# A nanobody against a YpoC-like domain-containing protein

The target was a YpoC-like domain-containing protein from Bacillaceae.

Target sequence: MSRFHTDLFQAWKKKSPEIGLLFREKKYQQAVSPMQSNLKQFKQALALLNGTDESVLDVNTLKHKPINVVERMLYIEENLSQYHAFIQLQALYEELEKLYAKVAILEAYQE

Starting nanobody, numbered sequentially along the chain: QVQLQESGGGLVQAGGSLRLSCAASGNISSLNRMGWYRQAPGKEREFVAAIIGNIFAVYADSVKGRFTISRDNAKNTVYLQMNSLKPEDTAVYYCASGGRSYWGQGTQVTVSS

Predicted complex (target, then binder):
Amino acid sequence: MSRFHTDLFQAWKKKSPEIGLLFREKKYQQAVSPMQSNLKQFKQALALLNGTDESVLDVNTLKHKPINVVERMLYIEENLSQYHAFIQLQALYEELEKLYAKVAILEAYQE
Amino acid sequence: QVQLQESGGGLVQAGGSLRLSCAASGNISSLNRMGWYRQAPGKEREFVAAIIGNIFAVYADSVKGRFTISRDNAKNTVYLQMNSLKPEDTAVYYCASGGRSYWGQGTQVTVSS
């Protein structure tokens, strides 16, 4: 048996240092595309955890979410070339991974 | 609203492998979280593995490194690849979905010495 199921959060952990390097070297416009694609992947993962679609990501459809996630996603989307938006995206991924683990554990041992 | 059917169980010698399948139908939104559980005779049902979408998996310590959960969204099917099987893995294996709201009928796995 050699099949491996790729974890989104492992992929993010491999990509985020590369984005960080772009900002460190002041290559802000080169960061826009990977920032945008990883924000989209974050939105898809948030929707999946909540049993909904990324087109309906609002406070009324999200049971499991980072605090202020809608405002934080909008900030990142409007500021893809800004270092502070990258820091926010890192925080969002870390918070979402913890929520995924929390949900999986609750379902595993809930009776 | 959701129907789950397990298959792939059977009798296997210790050290062998089996692949369980769980075919799912019904309300697709309830299928984002799927899991495998097992119950040996005289014991409580216990968690084996869970998957959220196709991007996050978690395992019980007793099976970590030997079992792999995966899914094929095109077929609405979740798999449990079981390698290096031990007599202690003998149990009825159940597929569950939607926070354990829906269960299959189970498939027997028997591992002989």

Every structure and change in binding described here was computed, and none was measured.

## The binder's CDR loops

In trial 1, swapping in R33K+I52L+R100L was predicted to leave the nanobody a weaker binder. The substitutions changed the basic side chain in CDR1, rearranged an aliphatic one in CDR2 and removed a charge from CDR3. Neither design could be placed reliably on the target, so no contacts explained the difference. The starting sequence remained the incumbent, the best design so far.

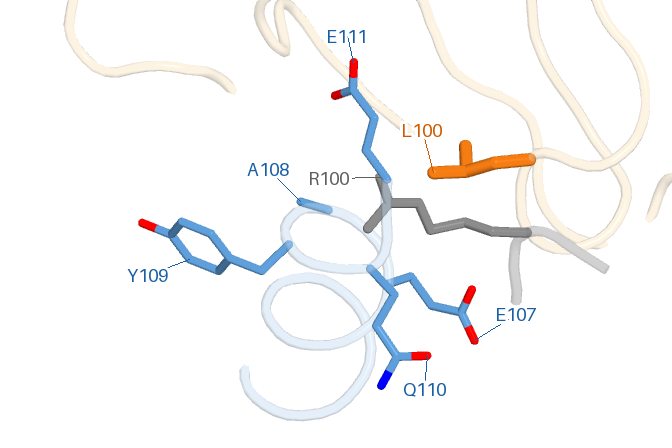
Binder substitution R100L is shown with target residues E107 to E111, the old side chain in gray, the new one in orange and the target in blue. Throughout, dashed lines are the polar contacts of just the one model drawn; only those that persist from model to model count as bonds in the text.

When it came to S29F+I52Y+R100Q in trial 2, predicted binding got far better, and the variant became the incumbent. A defined pose emerged. In CDR1, F29 lay against the target's G51, T52 and D53 loop. In CDR2, Y52 rested on the target's helical L48, Y100 and A104 and hydrogen-bonded to its E107. In CDR3, Q100 hydrogen-bonded to the target backbone at E107, A108 and Q110. Tyrosine plausibly suited its site by offering both a nonpolar ring and a polar tip, although the gain belonged to the substitutions jointly.

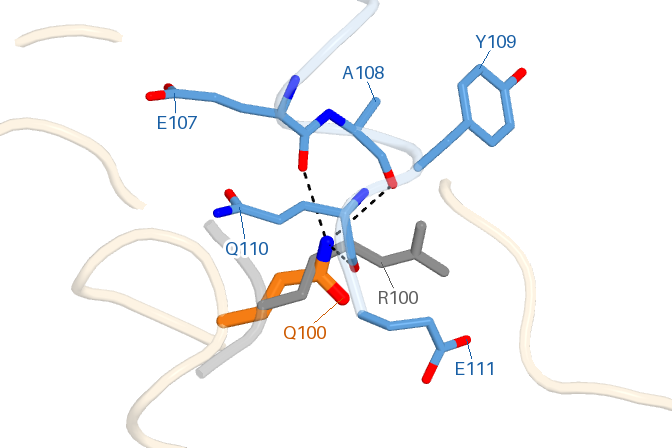
Binder substitution R100Q is shown with target residues E107 to E111.

## Binder position 52 and the neighboring loops

Next to the incumbent, the F29L+Y52E variant of trial 3 was predicted to bind far worse. The pose became uncertain. Leucine offered the target loop less surface than F29 had, while glutamate replaced the binder's Y52 ring with a negative charge. That charge probably suited neither the nonpolar patch nor the target's acidic E107.

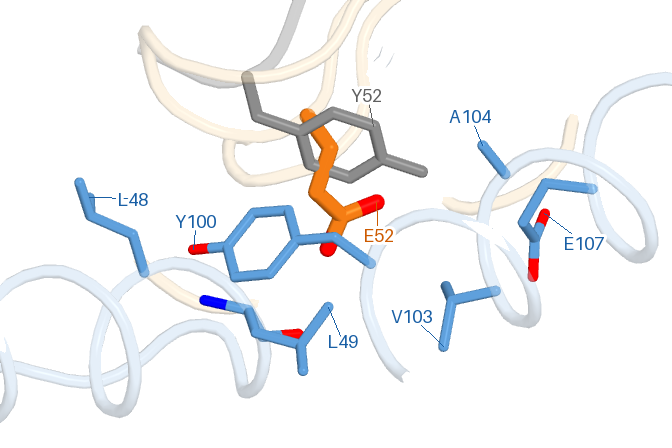
Binder substitution Y52E is shown with target residues L48, L49, Y100, V103, A104 and E107.

Carrying N32Y+Y52K in trial 4, the binder was greatly impaired in predicted binding. No dependable pose remained. Lysine could in principle have paired with the target's E107, but it lacked the flat surface of Y52. In CDR1, the small N32 had sat against the target's L48, where a tyrosine may have been too bulky.

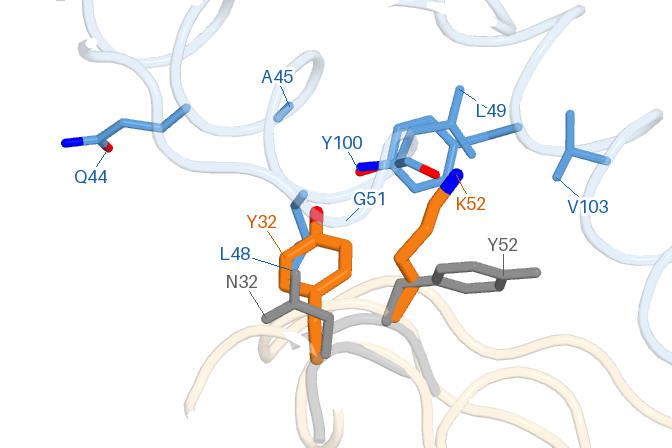
Binder substitutions Y52K+N32Y, laid onto the earlier design's pose, are shown with target residues including A45, L48, G51 and Y100.

In trial 5, swapping in F29L+Q100N made the nanobody a stronger binder in the prediction, and both substitutions were carried forward. Of the target loop, L29 touched only T52. The shorter amide of N100 kept the hydrogen bonds to the target backbone at E107 and Q110 but lost the one to A108. These reduced contacts did not explain the gain. Since F29L was tolerated here, Y52E became the likelier cause of the loss in trial 3.

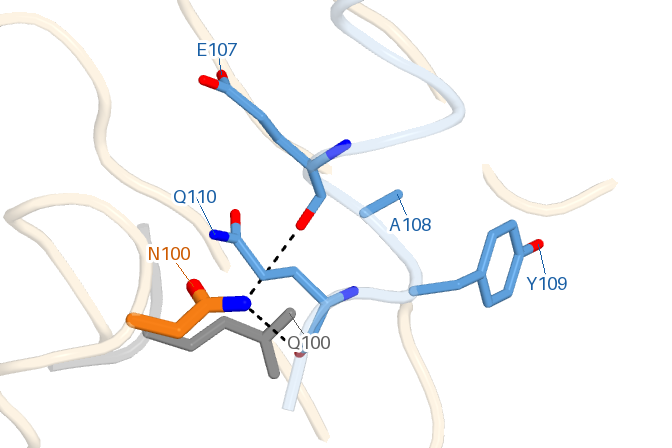
Binder substitution Q100N is shown with target residues E107, A108, Y109 and Q110.

## CDR2 along the target's helices

With Y52N+G53Y+V58I in trial 6, predicted binding got far worse. The model no longer settled on a pose. Asparagine was probably too short to cover the patch under the binder's Y52 and still reach the target's E107. The binder's G53 had grazed the target's L48, and a ring there may have crowded the loop. V58I added bulk to a side chain already touching the target's A104.

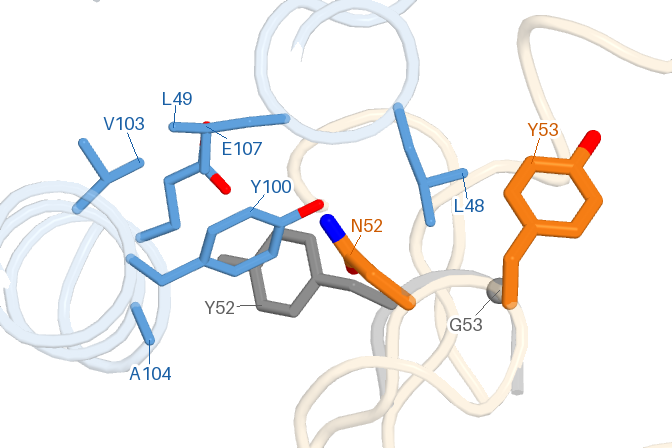
Binder substitutions Y52N+G53Y, laid onto the earlier design's pose, are shown with target residues including L48, Y100, A104 and E107.

Compared with the incumbent, the L29R+Y52M+A57V variant of trial 7 was expected to bind far worse. It could not be positioned with confidence. Methionine kept binder position 52 nonpolar but had neither a ring nor a hydroxyl for the target's E107. Arginine brought charge to a site where L29 had leaned on the target's T52, and valine enlarged A57, which had only brushed the target's H5.

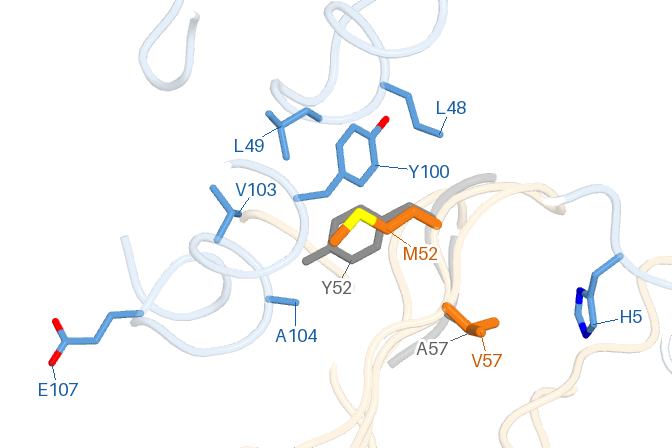
Binder substitutions Y52M+A57V are shown with target residues including H5, L48, Y100 and E107.

Carrying I51T+N54T in trial 8, the binder was severely impaired in modelled binding. The pose was lost, and the old contacts gave little reason why: the binder's I51 had no steady partner, and its N54 only skimmed the target's H5 and T6. One possibility was a change in the shape of CDR2, since asparagine can adopt turn conformations that the branched threonine disfavors.

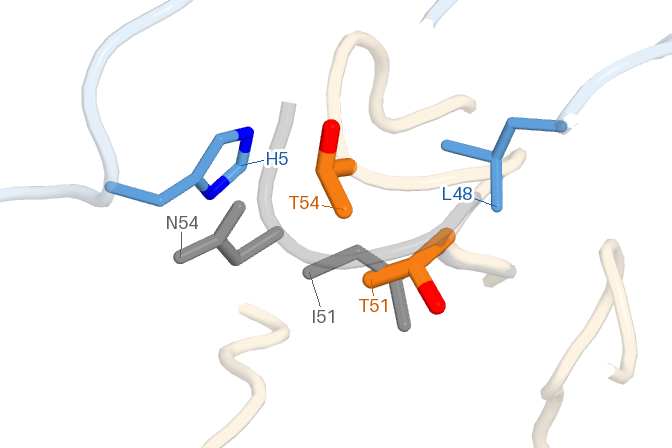
Binder substitutions N54T+I51T, laid onto the earlier design's pose, are shown with target residues H5 and L48.

## Around the target's L48 and Y100

In trial 9, swapping in L29F+N32F was predicted to make a much weaker binder. No reliable pose survived. Phenylalanine at binder position 29 had already been compatible with the interface, which directed suspicion toward N32F. As in trial 4, a ring had replaced the small amide beside the target's L48, perhaps without room to fit.

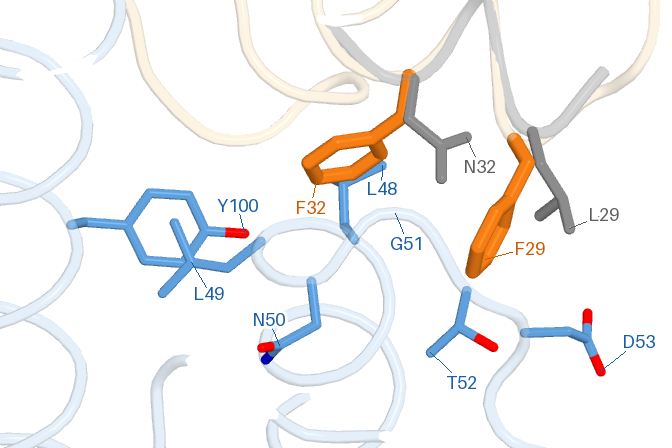
Binder substitutions N32F+L29F, laid onto the earlier design's pose, are shown with target residues including L48, G51, T52 and D53.

When it came to Y52L+F56Q+G99N in trial 10, computed binding got far worse. The binder's placement became uncertain. Leucine could not reproduce Y52's hydrogen bond to the target's E107, and glutamine removed the ring that F56 had set against the target's F9 and Y100. CDR2 thus lost much of its aromatic surface. In CDR3, asparagine added a side chain where G99 had just reached the target's Q110.

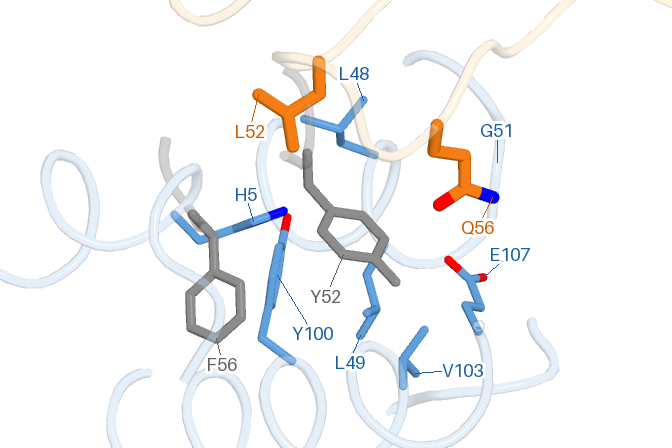
Binder substitutions Y52L+F56Q are shown with target residues including H5, L48, Y100 and E107.

Next to the incumbent, the N32S+N100I variant of trial 11 bound far worse in the prediction. It too lacked a trustworthy pose. Serine offered the target's L48 less surface than N32 had, and isoleucine had no side-chain group to replace N100's hydrogen bonds to the target backbone at E107 and Q110. Either loss could have mattered.

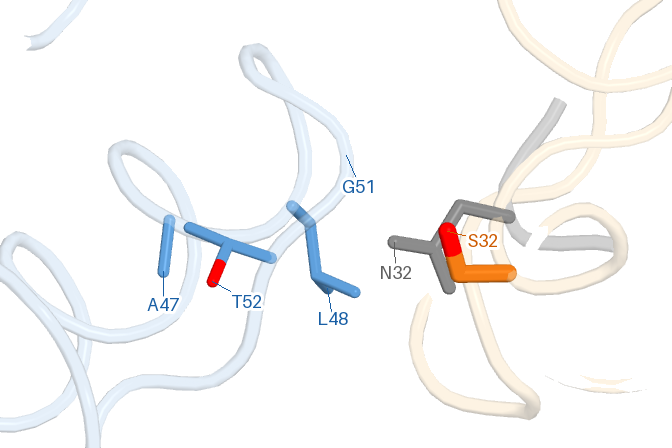
Binder substitution N32S is shown with target residues A47, L48, G51 and T52.

Carrying L29F+F56Y in trial 12, the binder was improved in predicted binding and became the incumbent. F29 again spanned the target's G51, T52 and D53, where leucine had reached only T52. Y56 kept the same target partners as phenylalanine, F9 and Y100, with no evident new hydrogen bond. Broader coverage of the loop may have helped, but leucine had also featured in an improvement, so neither substitution could claim the credit. The result did strengthen the case against N32F in trial 9.

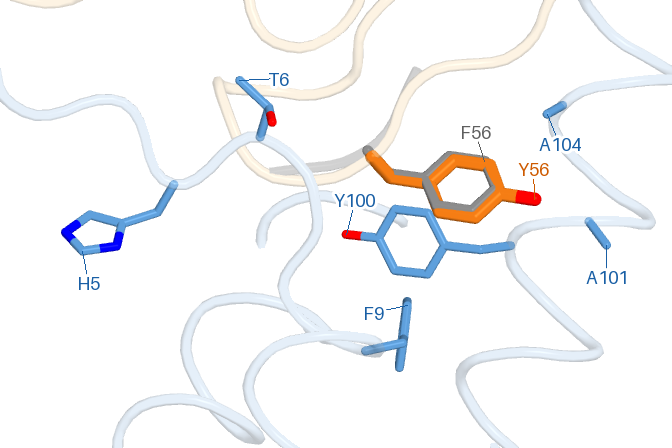
Binder substitution F56Y is shown with target residues including F9, Y100, A101 and A104.

In trial 13, swapping in Y52S+Y56R left a far weaker binder by prediction. No pose could be assigned confidently. Serine retained a hydroxyl, but on a side chain probably too short to reach the target's E107 or cover its L48, Y100 and A104. Arginine put a flexible, charged group where the binder's Y56 had met the target's aromatic F9 and Y100.

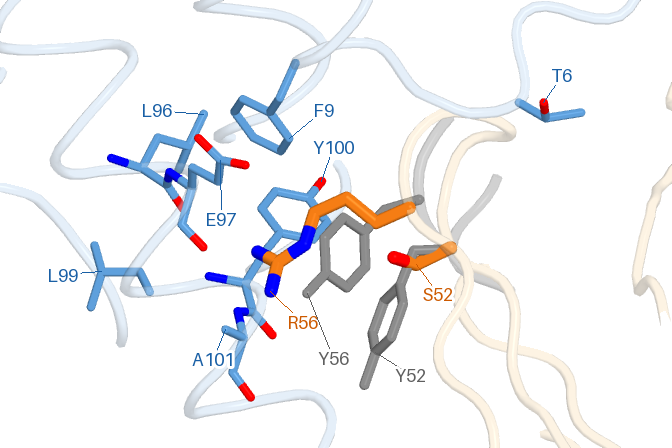
Binder substitutions Y52S+Y56R, laid onto the earlier design's pose, are shown with target residues including F9, E97, Y100 and A101.

With L31S+N32F+Y52F in trial 14, predicted binding got much worse. The pose again became unreliable. The binder's L31 had no steady target contact, but its N32 by now both touched the target's L48 and hydrogen-bonded to that residue's backbone. Phenylalanine side chains could supply neither that bond nor Y52's bond to the target's E107. Because N32F was already suspect, this trial could not establish whether the Y52 hydroxyl was essential.

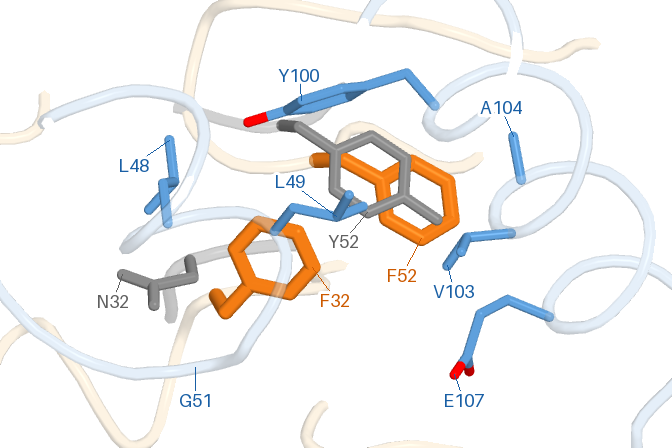
Binder substitutions Y52F+N32F are shown with target residues including L48, G51, Y100 and E107.

## From the target's N-terminal segment to its C-terminal helix

Compared with the incumbent, the I51K+I55V+V58L variant of trial 15 was predicted to bind better, and it took over that role. The pose shifted. K51 formed a salt bridge with the target's D7, where isoleucine had lacked a steady partner. V55 gave up I55's backbone hydrogen bond to the target's L8, but kept nonpolar contact with L8, A45 and L48 and added F9 and Y100. The longer L58 reached the target's I105 as well as A104.

Elsewhere, the binder's framework Y37 gained a hydrogen bond to the target's E107 backbone, and its Y56 gained contact with the target's A101 and A104. The smaller valine may have let CDR2 seat differently, although the individual contributions could not be separated.

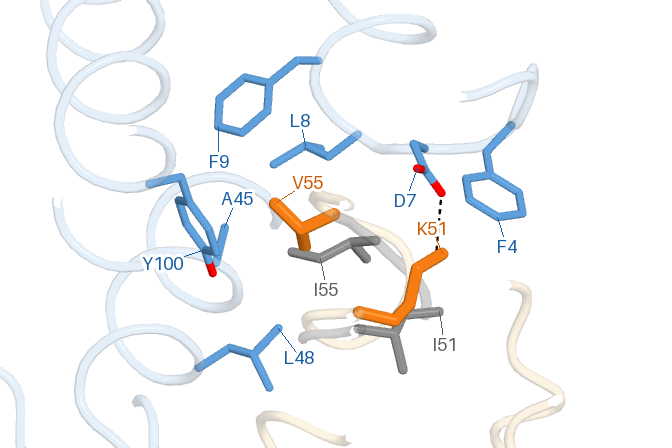
Binder substitutions I55V+I51K are shown with target residues including D7, L8, F9, A45, L48 and Y100.

Carrying F29I+R33A+L58F in trial 16, the binder was heavily impaired in predicted binding. No well-defined pose remained. R33 had lain against the target's E107, forming a salt bridge with its side chain and a hydrogen bond to its backbone, and alanine could provide neither bond. Isoleucine removed F29's ring from the target loop, while phenylalanine may have been too large for L58's place against the target's A104 and I105.

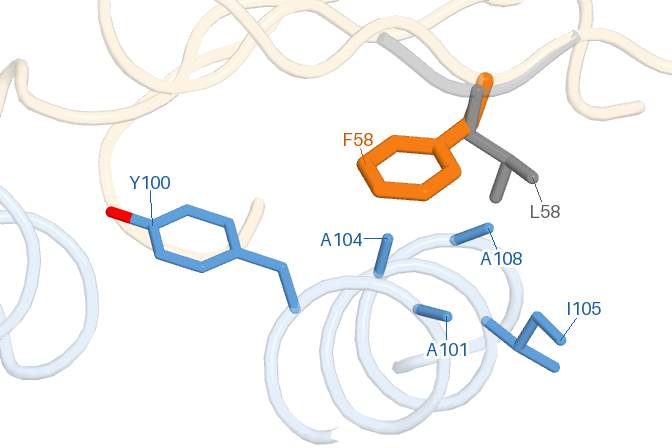
Binder substitution L58F, laid onto the earlier design's pose, is shown with target residues Y100, A101, A104, I105 and A108.

In trial 17, swapping in K51P+Y52I was predicted to make a far weaker binder. This variant adopted a different pose. P51 only grazed the target's L48, without K51's salt bridge to D7. I52 lay against the target's Q44, A45 and L48, whereas Y52 had rested on its Y100 and A104 and hydrogen-bonded to E107. Losing both polar links, perhaps with proline constraining the loop, plausibly undid the earlier arrangement.

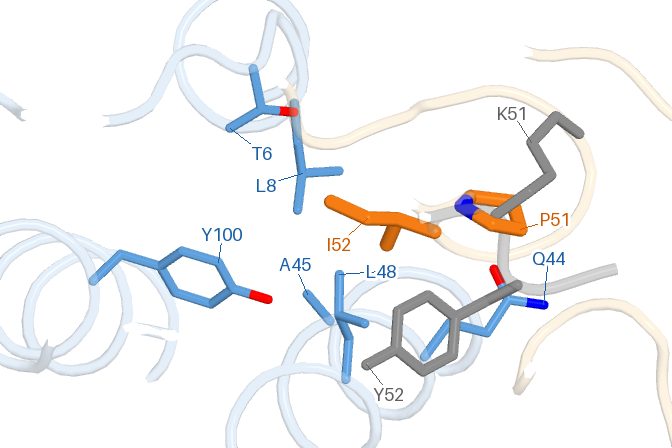
Binder substitutions Y52I+K51P, with the old binder laid onto the new pose, are shown with target residues including Q44, A45, L48 and Y100.

## The interface as a whole

The best design came from trial 15 and carried S29F+I51K+I52Y+I55V+F56Y+V58L+R100N relative to the start. It had a confidently modelled interface and was predicted to bind far better than the starting nanobody.

Final sequence: QVQLQESGGGLVQAGGSLRLSCAASGNIFSLNRMGWYRQAPGKEREFVAAKYGNVYALYADSVKGRFTISRDNAKNTVYLQMNSLKPEDTAVYYCASGGNSYWGQGTQVTVSS

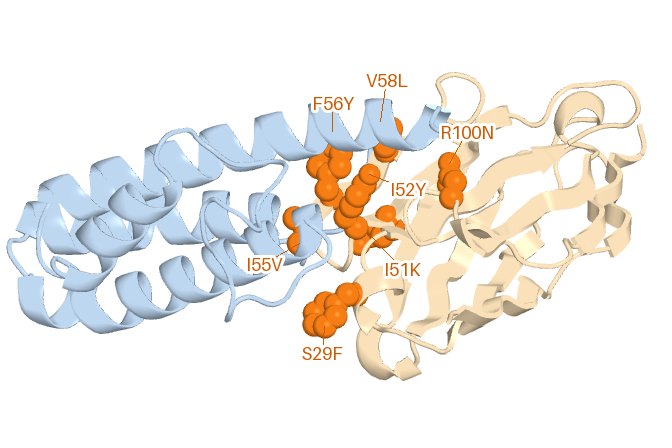
The whole final complex is shown with the target in pale blue, the binder in pale orange and the side chains that differ from the start as orange spheres.

The predictions favored a binder that covered the target's nonpolar helical surface with CDR2. That meant tyrosine at position 52 against the target's Y100 and A104, an aromatic ring at 56, and modest aliphatic side chains at 55 and 58. Beyond CDR2, the binder's framework Y37 and F47 met the target's A108, with F47 also reaching Y109, while phenylalanine or leucine at binder position 29 lay against the loop around the target's T52.

Around this core, the favored design supplied specific polar partners. The target's D7 paired with the binder's K51, and its E107 with R33 and Y52. Exposed target backbone was met by the binder's N32 at L48, the backbone of N54 at L8, Y37 at E107 and A108, and an amide at position 100 near E107 and Q110.

The predictions disfavored variants that replaced the binder's Y52 or N32, removed the ring at 56, or stripped the polar groups from 33, 51 or 100. Every such change came alongside others, so these were inferred preferences, with the case for keeping Y52 the most often repeated.